# Side-chain swaps in a minibinder against a Simiduia agarivorans protein

The target was a chalcone isomerase domain-containing protein from Simiduia agarivorans, possibly just one domain of it. Its site combined exposed hydrophobic side chains, on strands and a loop, with charged and polar residues on a nearby helix and loops.

Target sequence: MGCEKPADLVQVGEGKLRVWGFSIYTATSYRCADTRLGDGSQVQGPFMLSLTYARDIDRNALLDATRDQWQRLGLAKDQGPAWLSALASLWPDVKKGDRLSLFIDRAGQSMFYLNDRRLGEIAEPAFGPAFAAIWLHPDASYQQVRTALLGGS

Starting 68-residue minibinder: MEIIEAGPYEDEDDLVRKLFEKMREEGIRHEDAEVLRLFRDPETGDFYVIVRLKDGRIVIFRLPPKRQ

The two are predicted to dock like this:
Amino acid sequence: MGCEKPADLVQVGEGKLRVWGFSIYTATSYRCADTRLGDGSQVQGPFMLSLTYARDIDRNALLDATRDQWQRLGLAKDQGPAWLSALASLWPDVKKGDRLSLFIDRAGQSMFYLNDRRLGEIAEPAFGPAFAAIWLHPDASYQQVRTALLGGS
Amino acid sequence: MEIIEAGPYEDEDDLVRKLFEKMREEGIRHEDAEVLRLFRDPETGDFYVIVRLKDGRIVIFRLPPKRQ
């Protein structure tokens, strides 16, 4: 049966991020039955990651965090500047309670949503896995969140 | 012991934003810092975060409340 759009996916896990005691967001992951998660370093679609923010975060802070995490993981070396530029055109400032979601489809294209509204897409297939790796890579900064998003307890 | 001034802050969201912005300016990633103590002085309202860096240095972030 078709599992091709966000509504078709089922939740895998949910993890809360706190940094220095400050609540930042709750992350929730979703997949199809045939989605391959592996060790998280190269997740293939269909896959969705949603972040529900516990506080207001400026767009530039979202972009800076993304750049820093890619740099830390040794990801997006050549493509990072172009990808950050694309994200800068897609992402808003987020408000407390907003849900910012990445959906990677079966063809490997990435779509961003704010709550249920479509923000736009990034067609390059390498983007989705590299972005999701920020949370799912074996060396991800927030191991408890990674374990939860991969379906562990 | 090094004290790094950040702020002033208006509320908790502003405090968090300014704290992490100052950390970024100083080249300090929260993943690489061990929080030793985090508190607000009840008399002044000053917020303190005391961290140990990987090289063993102790750094104190201080954020005063915005004046009324």
């Amino acid at each position: 049966m078709g599992c091709e759009k966000p509504a078709d996916l089922v939740q895998v896990g949910e993890g809360k991020l706190r940094v220095w005691g400050f609540s930042i967001y709750t992350a929730t992951s979703y997949r199809c039955a045939d989605t391959r998660l592996g060790d998280g370093s190269q997740v293939q679609g269909p896959f969705m990651l949603s972040l529900t923010y516990a506080r207001d975060i400026d767009r530039n802070a979202l972009l800076d965090a993304t750049r820093d995490q890619w740099q830390r993981l040794g990801l997006a070396k050549d493509q990072g500047p172009a990808w950050l530029s694309a994200l800068a055109s897609l992402w808003p400032d987020v408000k407390k309670g907003d849900r910012l979601s990445l959906f990677i489809d079966r063809a490997g294209q990435s779509m961003f949503y704010l709550n249920d509204r479509r923000l736009g897409e990034i067609a390059e297939p390498a983007f989705g896995p590299a972005f999701a790796a920020i949370w799912l890579h074996p060396d991800a900064s927030y191991q408890q969140v990674r374990t939860a998003l991969l379906g562990g307890s | 012991m090094e004290i790094i001034e950040a702020g002033p802050y208006e509320d908790e969201d502003d405090l968090v934003r300014k704290l992490f912005e100052k950390m970024r300016e100083e080249g300090i990633r929260h993943e690489d810092a061990e929080v030793l103590r985090l508190f607000r002085d009840p008399e002044t309202g000053d917020f303190y975060v005391i961290v140990r860096l990987k090289d063993g240095r102790i750094v104190i972030f201080r954020l005063p409340p915005k004046r009324q």

At the start, the binder's first helix and strands gathered around target V19, W20 and F22, with salt bridges to target R55 and D64. Each variant was built on the best design so far, called the reference, and compared with it. All structures were computed, and each change in binding reflects how a structure prediction model rated the interface, with nothing measured.

## 1. H30I and E31F

Swapping two binder loop residues, H30I and E31F, made predicted binding much stronger. Binder H30 had touched target V19, W20 and Y142, hydrogen bonding to the last; isoleucine kept only V19 and W20. Binder E31 had hydrogen bonded to target Q69, whereas phenylalanine lay against target D68, Q69 and R72. Added nonpolar contact probably outweighed the lost hydrogen bonds, though neither swap could be credited separately. Both entered the reference.

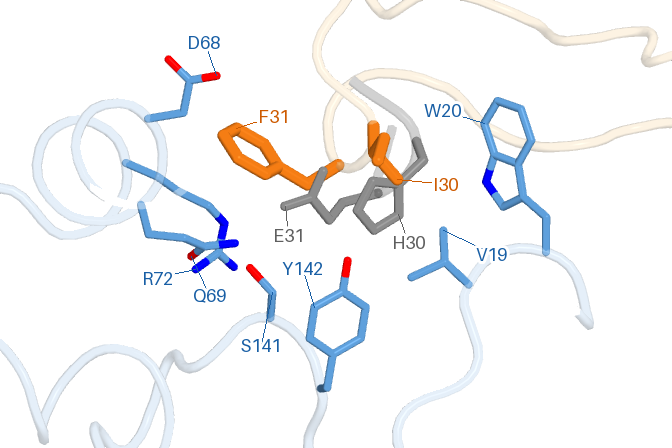
H30I and E31F near target V19, W20, D68, Q69, R72 and Y142, with old side chains gray, new ones orange and target residues blue. Only one of the repeated predictions is pictured each time, with dashes for its possible hydrogen bonds; a bond that most other predictions lack is treated as absent in the text.

## 2. V16I and R29S

With V16I and R29S, predicted binding was much weaker. In the binder's first helix, isoleucine touched target F22 and R55 just as valine had. In the loop, binder R29 had rested against target D68, but serine made no lasting contact. Losing that long side chain was a plausible cause, although the bulkier isoleucine might also have mattered. The reference stood.

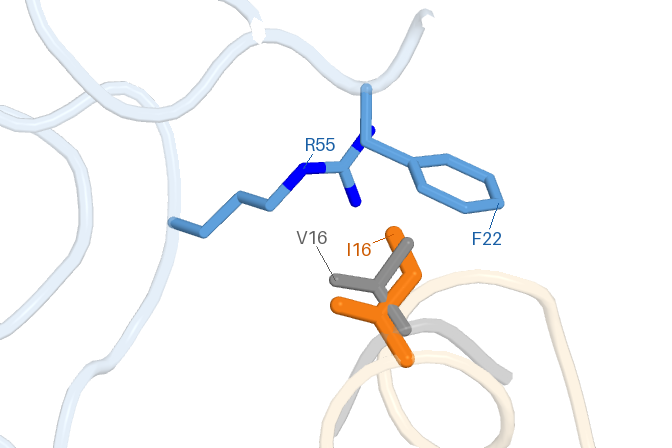
V16I beside target F22 and R55.

## 3. E12R and F31L

The pair E12R and F31L weakened predicted binding. Binder E12, in the first helix, had formed a salt bridge with target R55; arginine lost it while still touching target F22. Leucine at binder position 31 retained target D68 and Q69 but no longer reached R72. Either loss could have contributed, and neither swap was kept.

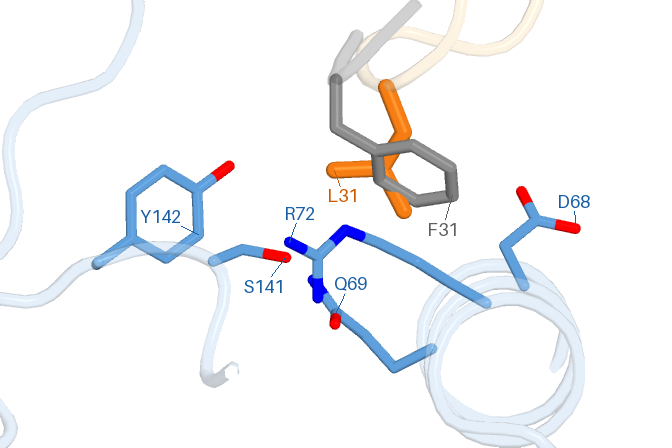
F31L with target D68, Q69 and R72.

## 4. D13K and R29S

Combining D13K with R29S left predicted binding far weaker. The model could not place this binder reliably, so its new contacts were unknown. In the reference, binder D13 on the first helix had paired with target R55 and K96, and binder R29 had touched target D68. Lysine would bring positive charge toward two positive partners, but R29S had also appeared in variant 2, so charge reversal could not take all the blame. Both swaps were dropped.

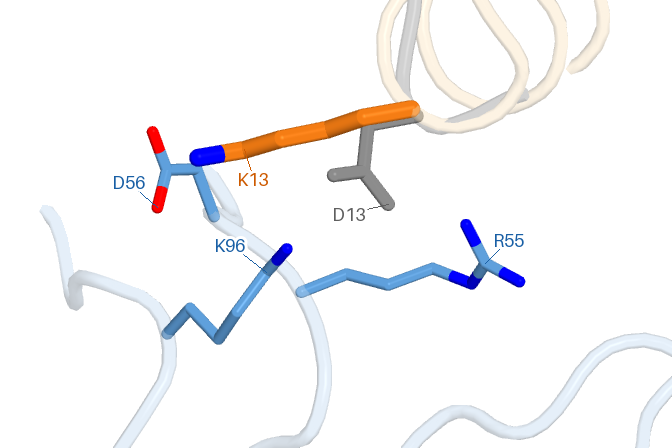
D13K, laid onto the earlier design's pose, near target R55, D56 and K96.

## 5. M23A

The single swap M23A gave stronger predicted binding. Binder M23, in the first helix, had pressed against target W20, which alanine only grazed. Meanwhile the backbone of binder I30 gained a hydrogen bond to W20, binder F61 came against the same residue, and binder L38 met target F22. Trimming the methionine may have let the tryptophan settle better among its other neighbors. This variant became the reference.

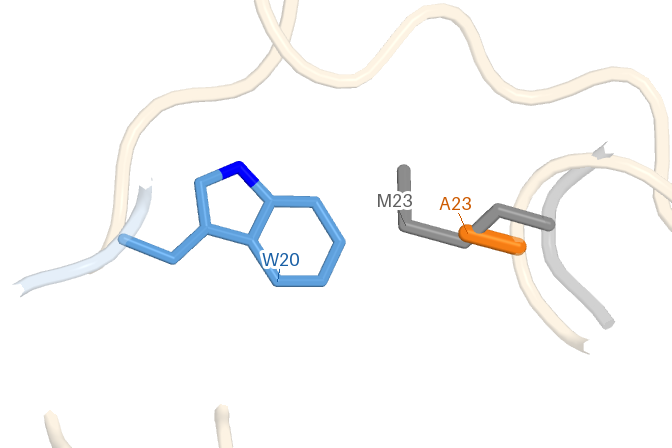
M23A next to target W20.

## 6. R17K and R29W

Together, R17K and R29W strengthened predicted binding. Binder R17, in the first helix, had lacked a steady partner, while lysine formed a salt bridge with target D58. Tryptophan at binder position 29 extended the old contact with target D68 to Q69 and R72, and binder F31 now lay against target V19 and S141. A broad ring can cover the nonpolar stems of polar side chains, so both swaps had a plausible benefit. They were carried forward together.

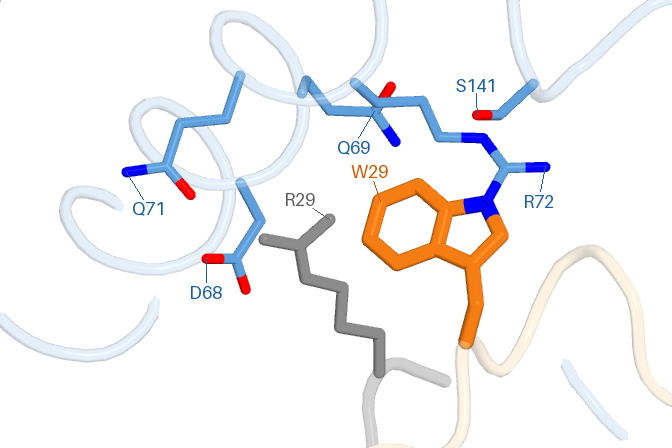
R29W alongside target D68, Q69 and R72.

## 7. L19Y and V35T

For L19Y with V35T, predicted binding came out much weaker, and no dependable arrangement of the complex emerged. Binder L19 in the first helix and V35 in the second strand had both touched target W20. Each swap brought a hydroxyl into greasy surroundings, and tyrosine added bulk too. Either might have spoiled the fit around the tryptophan, and the reference was retained.

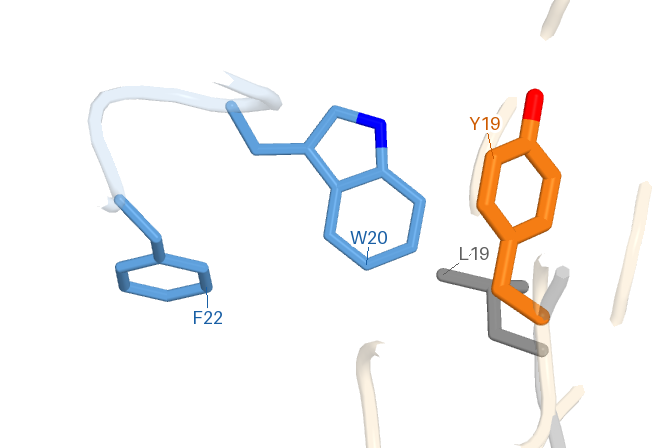
L19Y near target W20 and F22.

## 8. K17Y and I30F

Introducing K17Y and I30F made predicted binding far weaker. Tyrosine at binder position 17 replaced the salt bridge to target D58 with a hydrogen bond and side-chain contact. Phenylalanine at binder position 30 kept target V19 and W20, including the backbone hydrogen bond, while binder E12 lost target F22. Lost charge pairing or an awkward ring could have been responsible. Neither swap was adopted.

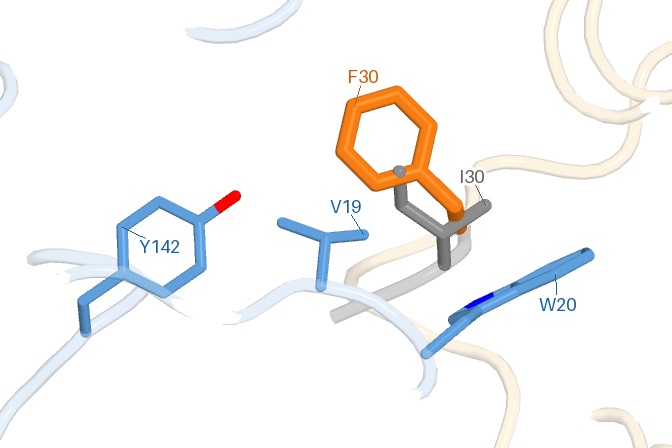
I30F with target V19, W20 and Y142.

## 9. V35L

V35L left predicted binding essentially unchanged. On the binder's second strand, leucine touched target W20 as valine had, and binder I28 also came into contact with it. This position seemed to have room for a slightly larger hydrocarbon without benefiting from it. Valine stayed in the reference.

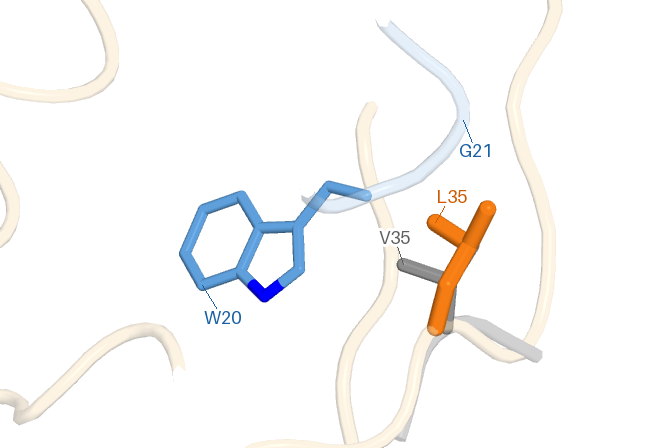
V35L beside target W20 and G21.

## 10. I30F

Made alone, I30F produced much weaker predicted binding. The ring preserved isoleucine's contacts with target V19 and W20, but its binder neighbors shifted: W29 lost target Q69, and F31 lost target V19. The bulkier side chain may have distorted the loop. This swap was discarded, and it could have been enough to account for variant 8.

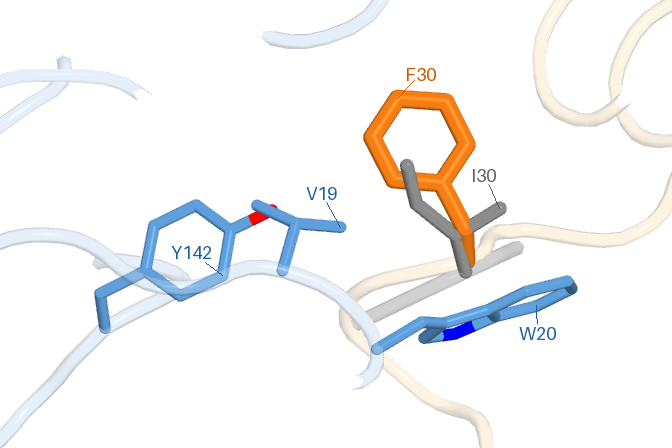
I30F among target V19, W20 and Y142.

## 11. K17L and R24F

After K17L and R24F, both in the binder's first helix, predicted binding was far weaker. Leucine gave up the salt bridge to target D58 and found no stable partner. Binder R24 had bridged to target D64 and D68, despite lying near positive R67, whereas phenylalanine merely brushed D68. These acidic residues apparently suited positive partners better than hydrophobic ones, though the two losses could not be separated. The reference remained.

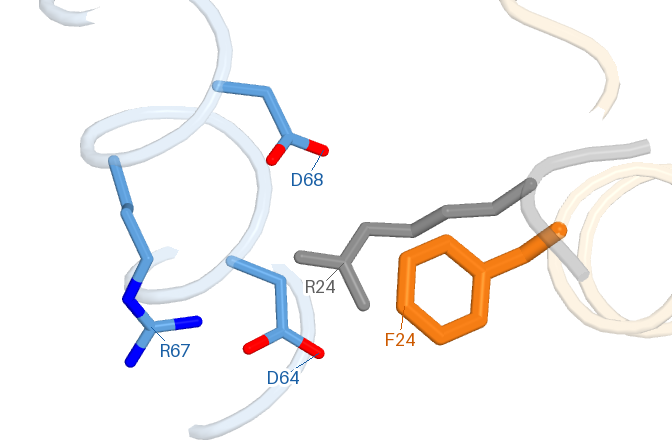
R24F near target D64, R67 and D68.

## 12. F31E

F31E, which restored the starting residue, weakened predicted binding. Glutamate hydrogen bonded to target Q69 and touched target S141 and Y142, but lost the phenylalanine's contact with target V19. Binder W29 also parted from Q69. This lone swap showed that the model preferred phenylalanine here, perhaps because burying a ring costs less than stripping water from a charge. Binder F31 was kept.

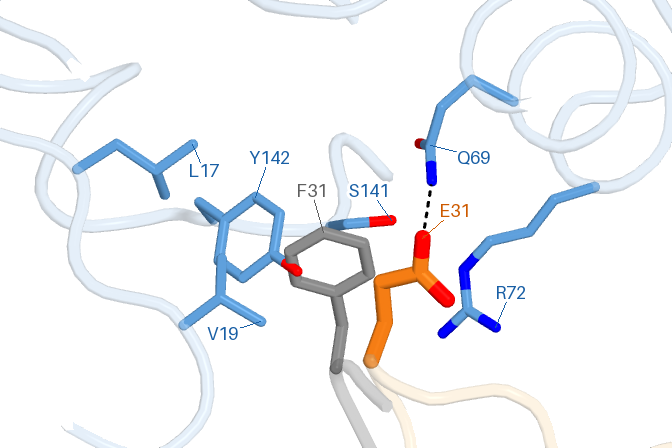
F31E with target V19, Q69, S141 and Y142.

## 13. E12R and W29F

Pairing E12R with W29F gave weaker predicted binding. Arginine at binder position 12 still touched target F22, but put a like charge beside target R55 in place of a salt bridge. Phenylalanine at binder position 29 retained all of tryptophan's partners, target D68, Q69 and R72. Charge reversal was the more evident suspect, as it also featured in variant 3, but it was not isolated. Neither swap went forward.

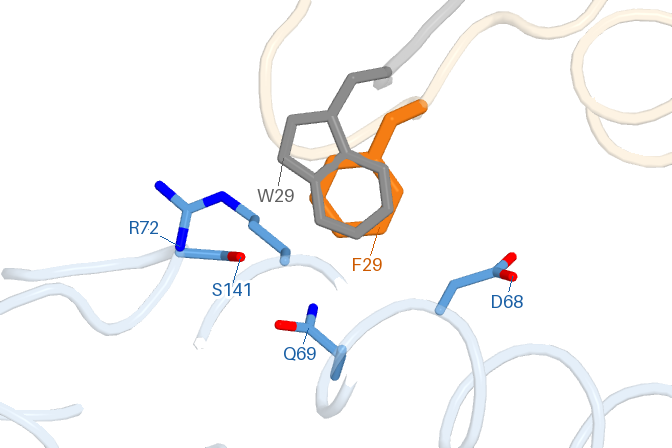
W29F beside target D68, Q69 and R72.

## 14. L15I and F31L

With L15I and F31L, predicted binding became much weaker. Binder L15, in the first helix, had rested on target F22, which isoleucine scarcely reached. Leucine at binder position 31 touched target S141 and Y142 but lost V19, and binder W29 lost target Q69. Both swaps stayed hydrophobic, suggesting that shape mattered as well. The reference did not change.

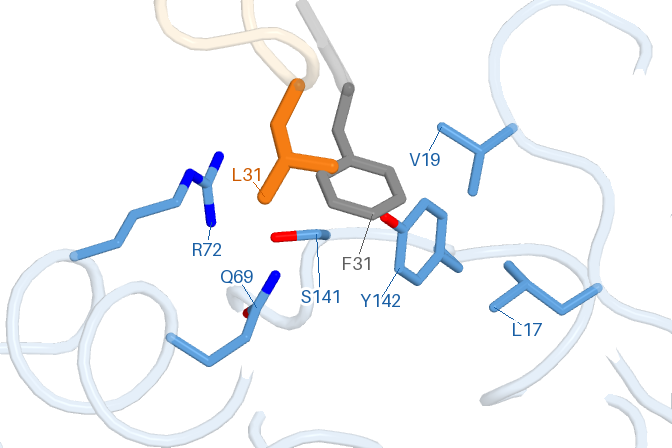
F31L near target V19, Q69, S141 and Y142.

## 15. F20Y and V35I

F20Y and V35I together made predicted binding far weaker. Binder F20, in the first helix, had packed against target V19 and W20; tyrosine lost both and hydrogen bonded to target D68 instead. Isoleucine at binder position 35 still touched target W20. The hydroxyl may have drawn the ring from its hydrophobic seat, although V35I could have contributed. Both were set aside.

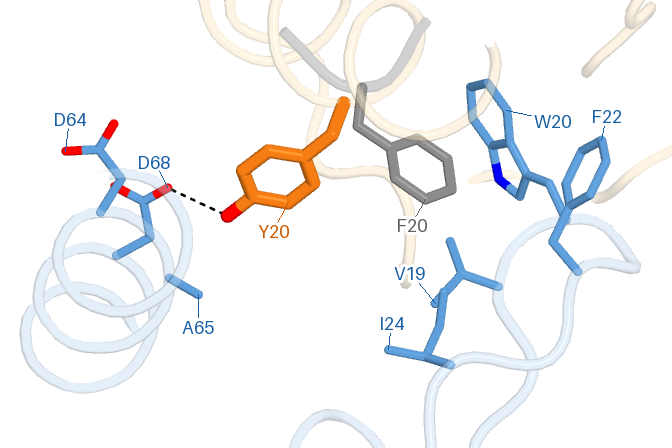
F20Y with target V19, W20 and D68.

## 16. I30L

Under I30L, predicted binding stayed about level. Leucine in the binder loop kept the contacts with target V19 and W20 and the backbone hydrogen bond to W20. This position appeared to accept either aliphatic shape, unlike the larger phenylalanine. The reference kept isoleucine.

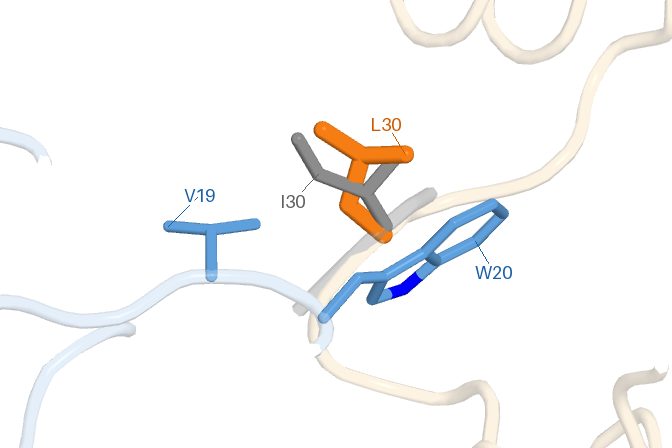
I30L beside target V19 and W20.

## What this target wants from a binder

The best design was variant 6, carrying R17K, M23A, R29W, H30I and E31F. Its interface was modelled confidently, and its predicted binding was much stronger than the starting design's.

Final sequence: MEIIEAGPYEDEDDLVKKLFEKAREEGIWIFDAEVLRLFRDPETGDFYVIVRLKDGRIVIFRLPPKRQ

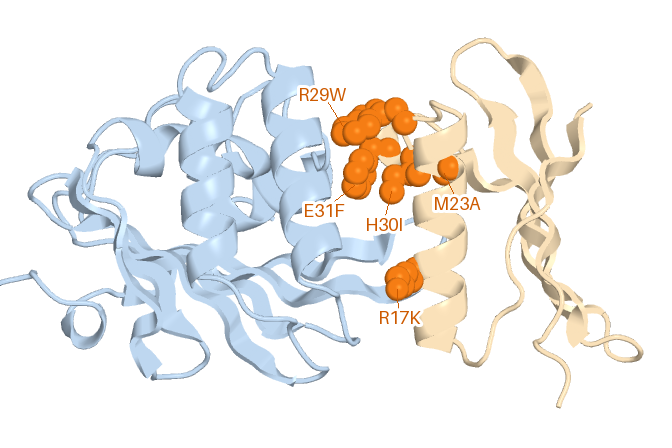
The whole final complex, with the target pale blue, the binder pale orange and side chains that differ from the start as orange spheres.

The predictions favored a well-fitted hydrophobic enclosure for two target rings. Target W20 was surrounded by binder L19, F20, I30, A33, V35, V49, V51 and F61, and target F22 chiefly by binder L15, V16, L38 and F47. Single swaps supported alanine over methionine at binder position 23, isoleucine or leucine at 30, phenylalanine over glutamate at 31, and valine or leucine at 35.

Around that core, the favored design laid an aromatic ring from binder position 29 across target D68, Q69 and R72. It matched charges too: acidic binder residues 12 and 13 faced target R55, while basic residues 17 and 24 faced target D58 and the D64 and D68 pair, respectively. These preferences rested on paired swaps and were less certain.

The clearest thing to avoid was phenylalanine at binder position 30. More tentatively, the predictions argued against serine at binder position 29, hydroxyl groups in the enclosure around target W20, and reversing or removing the binder's matched charges.